The target was a NIF system FeS cluster assembly NifU C-terminal domain-containing protein from the Parcubacteria group: MQKNKSTNKNIIDQIKKEIDKLRPFIQEDGGDVEFVSFDKKTGTVEVELMGHCVGCPLSTITLKQGLEKNLQQAVPEVKEVIAI

The starting design was a 64-residue minibinder: SVRAKLRMLKRMAKTASPDIRRHIEEMIRITEEALRNENDNMKFFKLALKLARKFKELDRMMNQ

The site was mostly helical. It combined the target's hydrophobic Leu22, Phe25, Ile26, Leu63 and Leu67 with polar residues such as Asp29, Ser59, Thr62 and Lys69. The binder laid its third helix across this surface and also touched it with its first helix. All structures and changes in binding described here were computed, not measured. Each mutant was built on, and compared with, the best design so far, called the reference.

## Mutant 1: Val2Phe

All told, the Val2Phe mutant was predicted to bind the target far more strongly. Valine, near the start of helix 1, had made no consistent contact, whereas phenylalanine rested against the target's Gln65. The binder's Lys5 also settled against target Thr62. The larger side chain probably spanned a gap that valine could not, and this mutant became the reference.

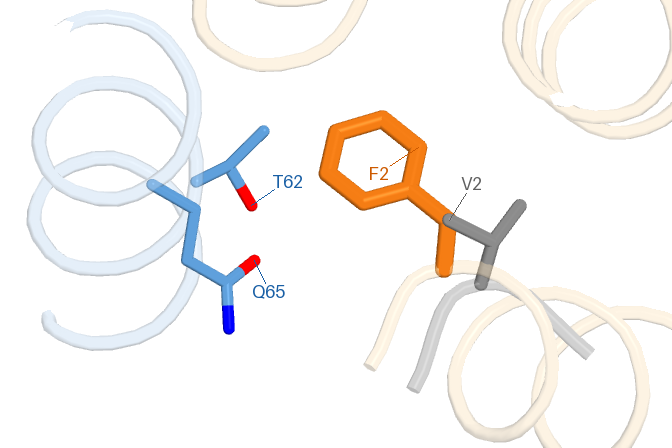
Val2Phe beside target Thr62 and Gln65, with the old side chain in gray, the new one in orange and target residues in blue. The close-ups each come from a single predicted structure, whose polar contacts are dashed; some don't hold up in repeat predictions, and the text doesn't count them.

## Mutant 2: Ala52Leu and Asp59Met

With Ala52Leu and Asp59Met, predicted engagement with the target faded sharply. In helix 3, Ala52 had nestled against the target's Ser59, Thr62 and Leu63, while Asp59 touched target Cys56. The mutant could not be placed reliably on the target. Leucine may have been too bulky for alanine's niche, though neither edit was tested alone. Both were dropped.

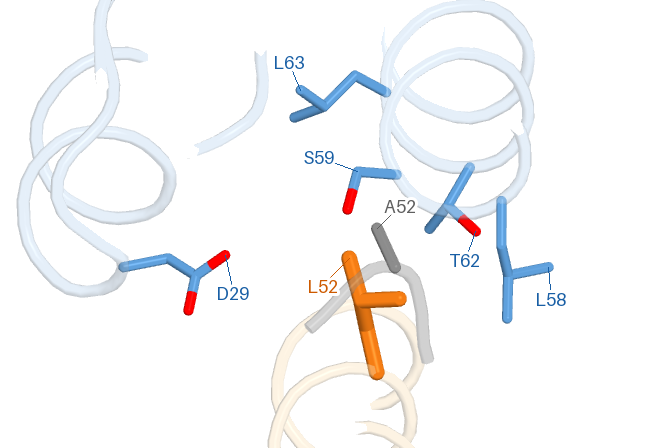
Ala52Leu among target Asp29, Leu58, Ser59, Thr62 and Leu63.

## Mutant 3: Met42Phe and Phe44Ile

Within the binder, Met42Phe and Phe44Ile together greatly decreased predicted affinity. Early in helix 3, Met42 had leaned on the target's Leu22 and Phe25, and Phe44 on its Lys69. No dependable bound arrangement emerged afterward, so keeping both positions hydrophobic was apparently not enough. The reference stood.

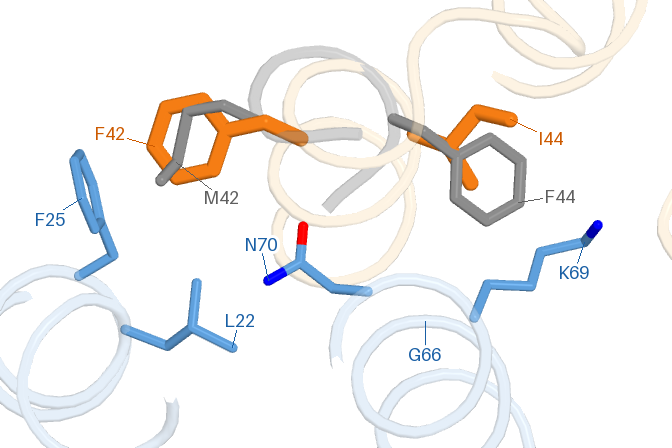
Met42Phe and Phe44Ile with target Leu22, Phe25, Gly66, Lys69 and Asn70.

## Mutant 4: Lys5Ile and Met8Tyr

Here Lys5Ile and Met8Tyr, both in helix 1, lowered computed binding. Lys5 had hydrogen-bonded to the target's Thr62 and Gln65, which isoleucine only grazed. Tyrosine kept methionine's contact with target Leu58. The lost hydrogen bonds were a plausible cause, but this pair could not establish that, and neither edit was kept.

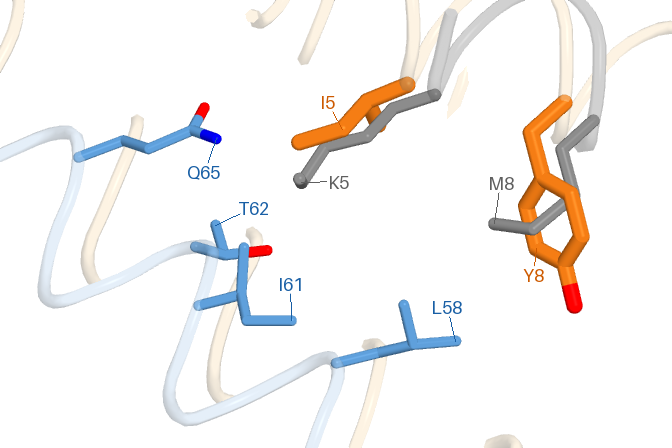
Lys5Ile and Met8Tyr with target Leu58, Ile61, Thr62 and Gln65.

## Mutant 5: Leu49Arg

Overall, the Leu49Arg mutant was predicted to bind more weakly. Midway along helix 3, leucine had covered the target's Phe25, Ile26 and Asp29. Arginine stayed against Phe25, hydrogen-bonded to its backbone and formed salt bridges with target Glu28 and Asp29, but lost Ile26. The binder's Glu38 also lost a backbone hydrogen bond to target Lys69. The new charge pairs probably could not repay the lost hydrophobic packing, and leucine stayed.

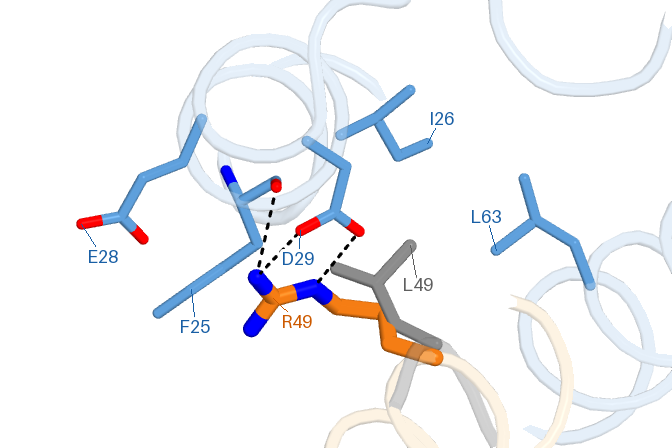
Leu49Arg with target Phe25, Ile26, Glu28, Asp29 and Leu63.

## Mutant 6: Glu38Gly

The Glu38Gly mutant's modelled engagement remained about steady. This loop residue made a backbone hydrogen bond to the target's Lys69, and glycine preserved it, suggesting that the glutamate side chain contributed little. The edit was not carried forward.

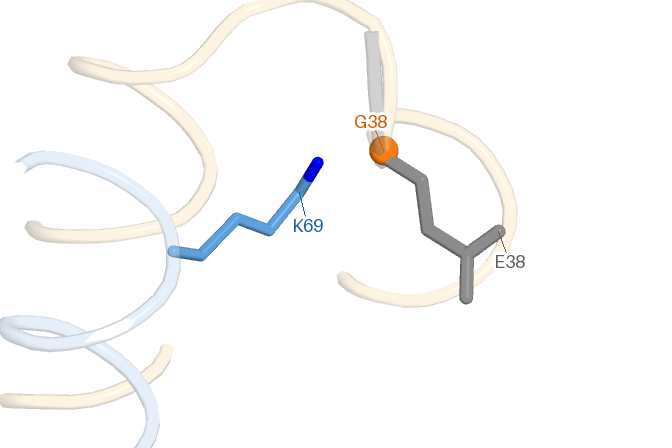
Glu38Gly beside target Lys69.

## Mutant 7: Lys56Arg

The Lys56Arg edit increased the binder's predicted affinity. Late in helix 3, lysine had touched the target's loop residue His52 and hydrogen-bonded to its backbone. Arginine kept those contacts, added a salt bridge to target Asp29 and a hydrogen bond to target Ser59, and lay against the target's Cys53, Cys56 and Ser59. Its broad guanidinium group can serve several partners at once, which likely suited this polar corner. This mutant became the reference.

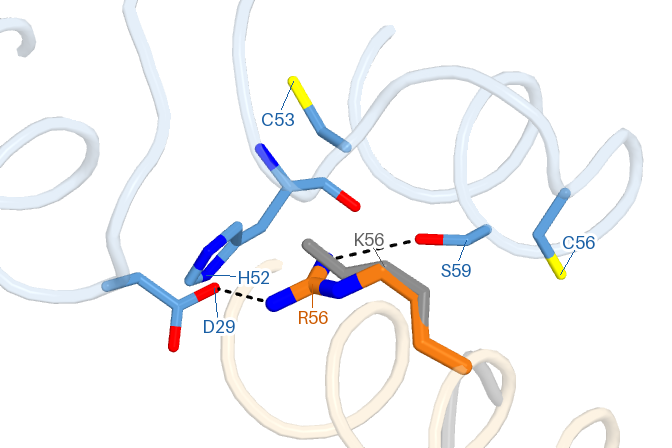
Lys56Arg with target Asp29, His52, Cys53, Cys56 and Ser59.

## Mutant 8: Lys5Ile

Here Lys5Ile, now on its own, lowered predicted binding. The hydrogen bonds to the target's Thr62 and Gln65 disappeared again, as the shorter, nonpolar isoleucine hardly reached either residue. The edit therefore carried a cost even without Met8Tyr, and lysine stayed.

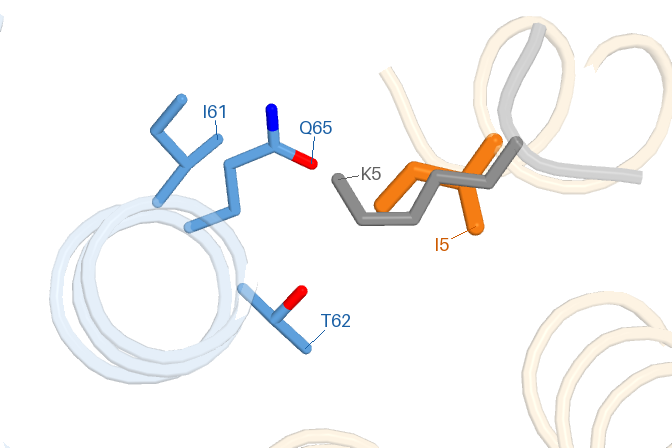
Lys5Ile beside target Ile61, Thr62 and Gln65.

## Mutant 9: Lys46Leu

All told, the Lys46Leu mutant was expected to bind about as well as the reference. From helix 3, both side chains rested on the target's Phe25. Lysine's hydrocarbon stem presumably already offered that ring what leucine could, and the reference was unchanged.

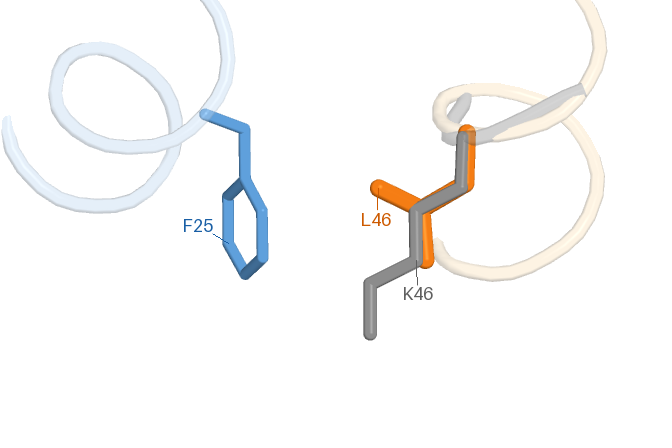
Lys46Leu beside target Phe25.

## Mutant 10: Phe44Asp and Arg56Val

With Phe44Asp and Arg56Val in helix 3, predicted engagement faded. Aspartate traded the ring's packing against target Gly66 and Lys69 for a salt bridge to Lys69. Valine still touched the target's His52 and Cys56 but made none of arginine's polar bonds. In helix 1, Phe2 slipped off target Gln65, and Lys5 lost its hydrogen bond to target Thr62. Either edit could have contributed, and both were discarded.

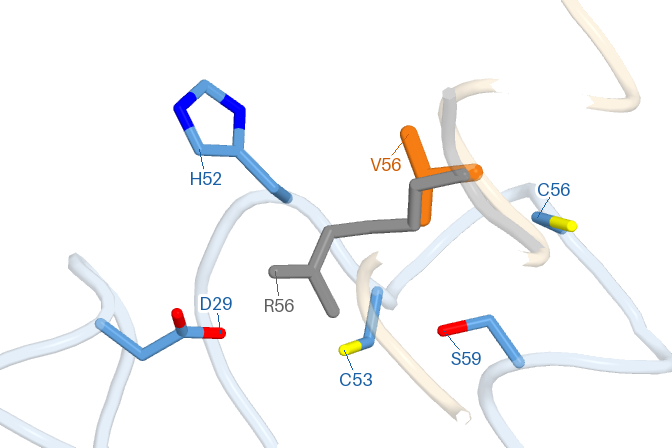
Arg56Val with target Asp29, His52, Cys53, Cys56 and Ser59.

## Mutant 11: Lys5Met

Within the binder, Lys5Met decreased computed affinity. Methionine, long and flexible like lysine, kept the packing against target Thr62 but lost the hydrogen bonds to it and to Gln65. This suggested that lysine's amino group mattered beyond the side chain's reach, and lysine was retained.

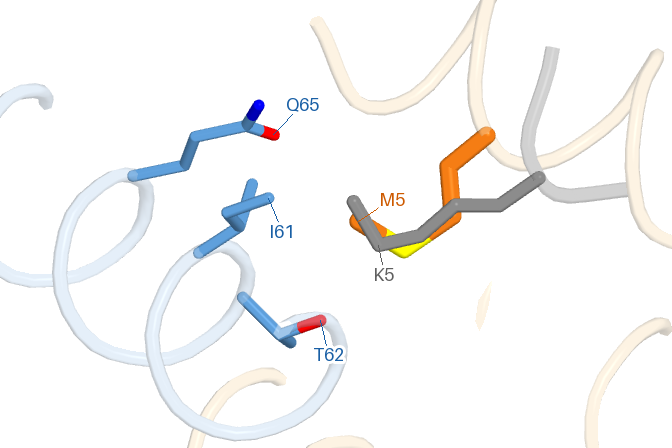
Lys5Met beside target Ile61, Thr62 and Gln65.

## Mutant 12: Phe44Leu

Here Phe44Leu lowered predicted binding steeply. The ring had lain over the target's Gly66 and Lys69, and with leucine no trustworthy model of the complex was obtained. Glycine leaves a shallow hollow on a helix, which a flat ring may cover better than a branched side chain. The aspartate tried earlier, in a pair that lost less, had at least offered a salt bridge. Phe44 stayed.

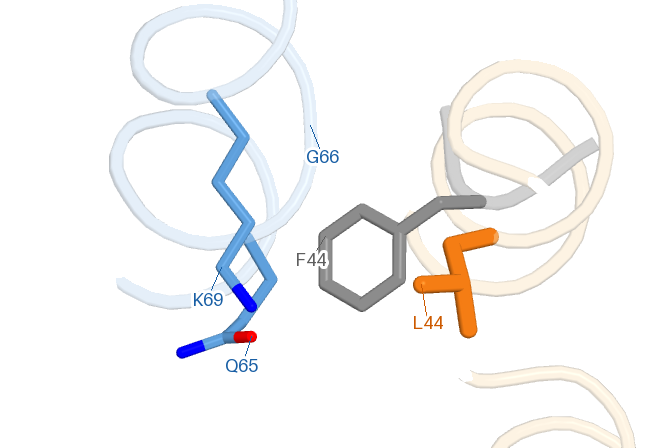
Phe44Leu beside target Gln65, Gly66 and Lys69.

## Mutant 13: Ser1Leu

On balance, the Ser1Leu mutant was predicted to bind more weakly. Serine at the binder's N-terminus had only brushed the target's Gln65, while leucine made fuller contact with it. The contacts did not explain the decline, and the edit was dropped.

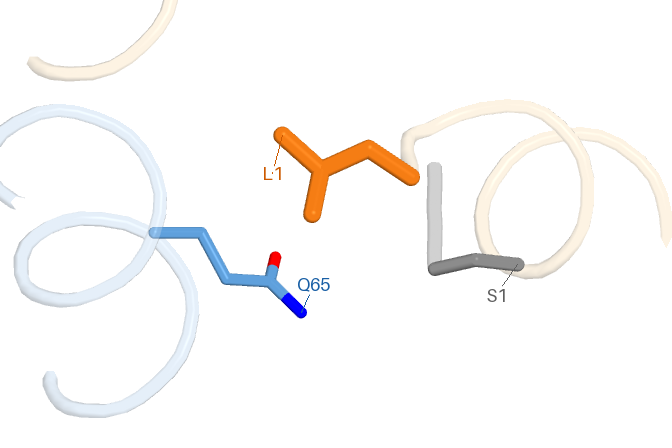
Ser1Leu beside target Gln65.

## Mutant 14: Met12Leu

The Met12Leu mutant's expected engagement held roughly steady. Neither side chain made lasting contact with the target from this helix 1 position, so a swap between similar hydrophobic residues probably had little to disturb. The reference kept methionine.

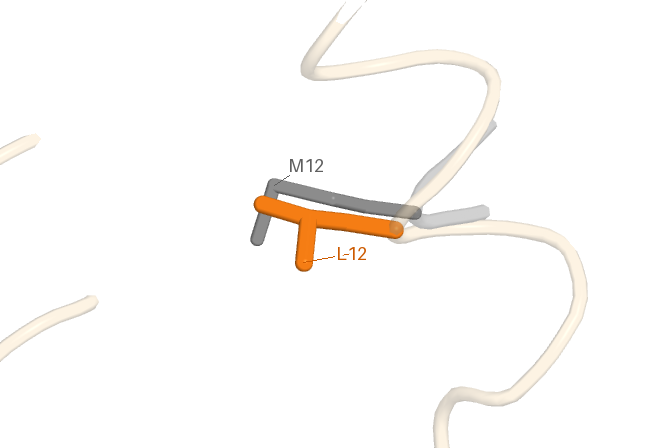
Met12Leu, with no target residue close enough to be drawn.

## Mutant 15: Phe45Leu

The Phe45Leu edit greatly decreased the binder's modelled affinity. From helix 3, phenylalanine had reached the target's Leu22, Ile26, Leu63, Gly66 and Leu67, of which leucine retained only Leu22 and Gly66. The smaller side chain probably left this hydrophobic pocket underfilled, even though the binder's Leu49 picked up contact with Leu63. Phe45 was retained.

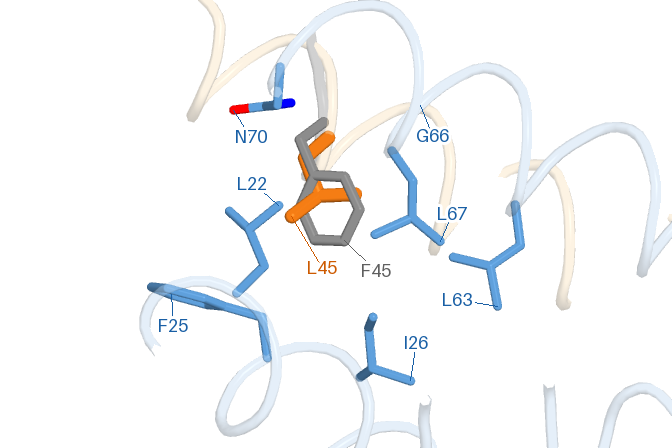
Phe45Leu among target Leu22, Phe25, Ile26, Leu63, Gly66, Leu67 and Asn70.

## Mutant 16: Leu6Lys and Asn41Gly

Here Leu6Lys and Asn41Gly together raised predicted binding. Position 6, in helix 1, had no stable target contact before or after. At the start of helix 3, Asn41 had touched target Gln73 and made a backbone hydrogen bond to target Asn70, whereas glycine made its backbone bond to Gln73.

The binder's Glu38 also gained a backbone bond to Gln73. Its Phe45 replaced Met42 against target Phe25, and its Asp59 left target Cys56. Glycine may have let the helix sit differently, but neither edit could be credited alone. Both entered the reference.

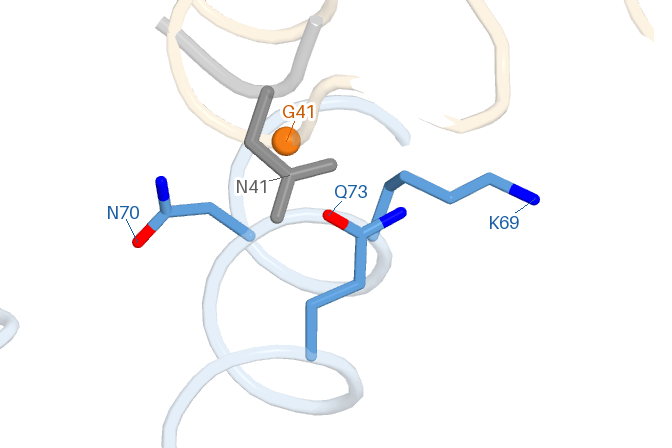
Asn41Gly beside target Lys69, Asn70 and Gln73.

## Mutant 17: Lys5Ile

Built on this new reference, the Lys5Ile mutant was again predicted to bind more weakly. Lysine's hydrogen bonds to target Thr62 and Gln65 gave way to glancing contact, and the binder's Ala52 lost touch with target Leu63. Lysine stayed.

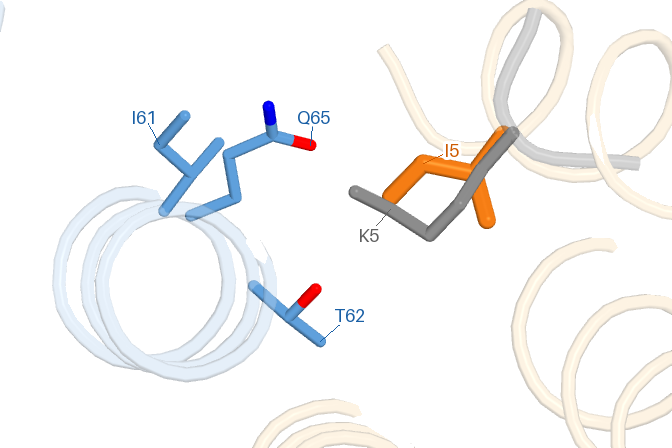
Lys5Ile with target Ile61, Thr62 and Gln65.

## Mutant 18: Ala52Lys

The Ala52Lys mutant's computed engagement fell sharply. Lysine kept alanine's contacts and added a salt bridge to the target's Asp29, a hydrogen bond to its His52 backbone and packing against its Cys53. However, the binder's Leu49 lost target Ile26, and its Arg56 lost target Ser59. A long side chain here probably crowded its helix 3 neighbors, consistent with the mutant containing Ala52Leu. The edit was discarded.

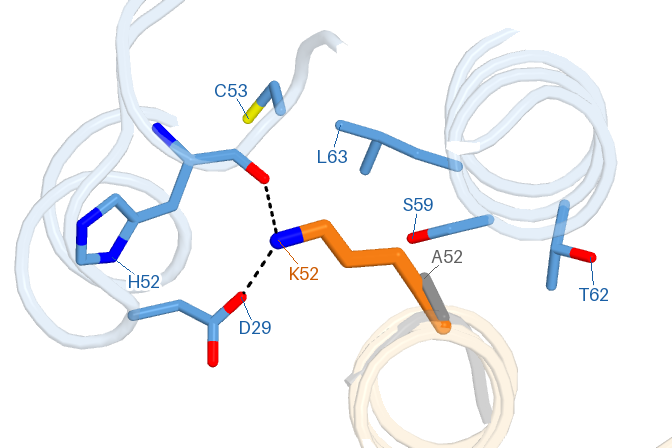
Ala52Lys among target Asp29, His52, Cys53, Ser59, Thr62 and Leu63.

## The final design and what the target wants

The best design was mutant 16, which carried Val2Phe, Leu6Lys, Asn41Gly and Lys56Arg and was predicted to bind far more strongly than the start: SFRAKKRMLKRMAKTASPDIRRHIEEMIRITEEALRNENDGMKFFKLALKLARKFRELDRMMNQ

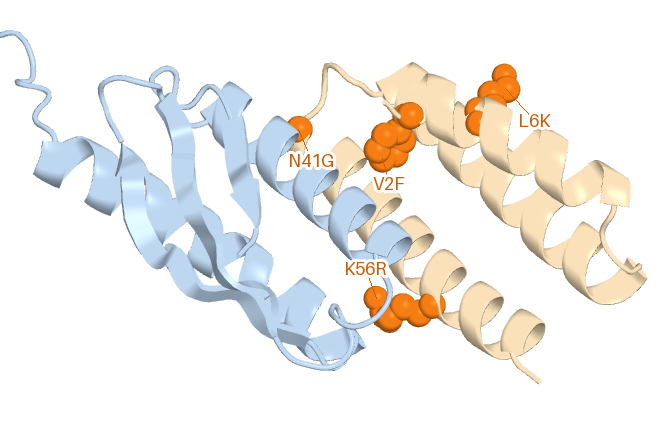
The final complex, with the target in pale blue, the binder in pale orange and side chains that differ from the start as orange spheres.

The predictions favored a closely fitted hydrophobic face on the binder's helix 3: aromatic Phe45 in the pocket around target Leu22, Ile26 and Leu67, aromatic Phe44 over target Gly66 and Lys69, nonpolar Leu49 on target Phe25 and Ile26, and small Ala52 against target Ser59, Thr62 and Leu63.

Around that face, they favored side chains with reach, with Phe2 against target Gln65, Lys5 hydrogen-bonding to target Thr62 and Gln65, and Arg56 linking target Asp29, His52 and Ser59. The binder's Lys6 and Gly41 were favored as a pair, while its positions 12, 38 and 46 tolerated the swaps tried.

The predictions argued against removing the binder's rings at 44 and 45, enlarging position 52, putting a charge at 49 or making position 5 nonpolar. A new salt bridge accompanied better predicted binding only when the existing contacts survived alongside it.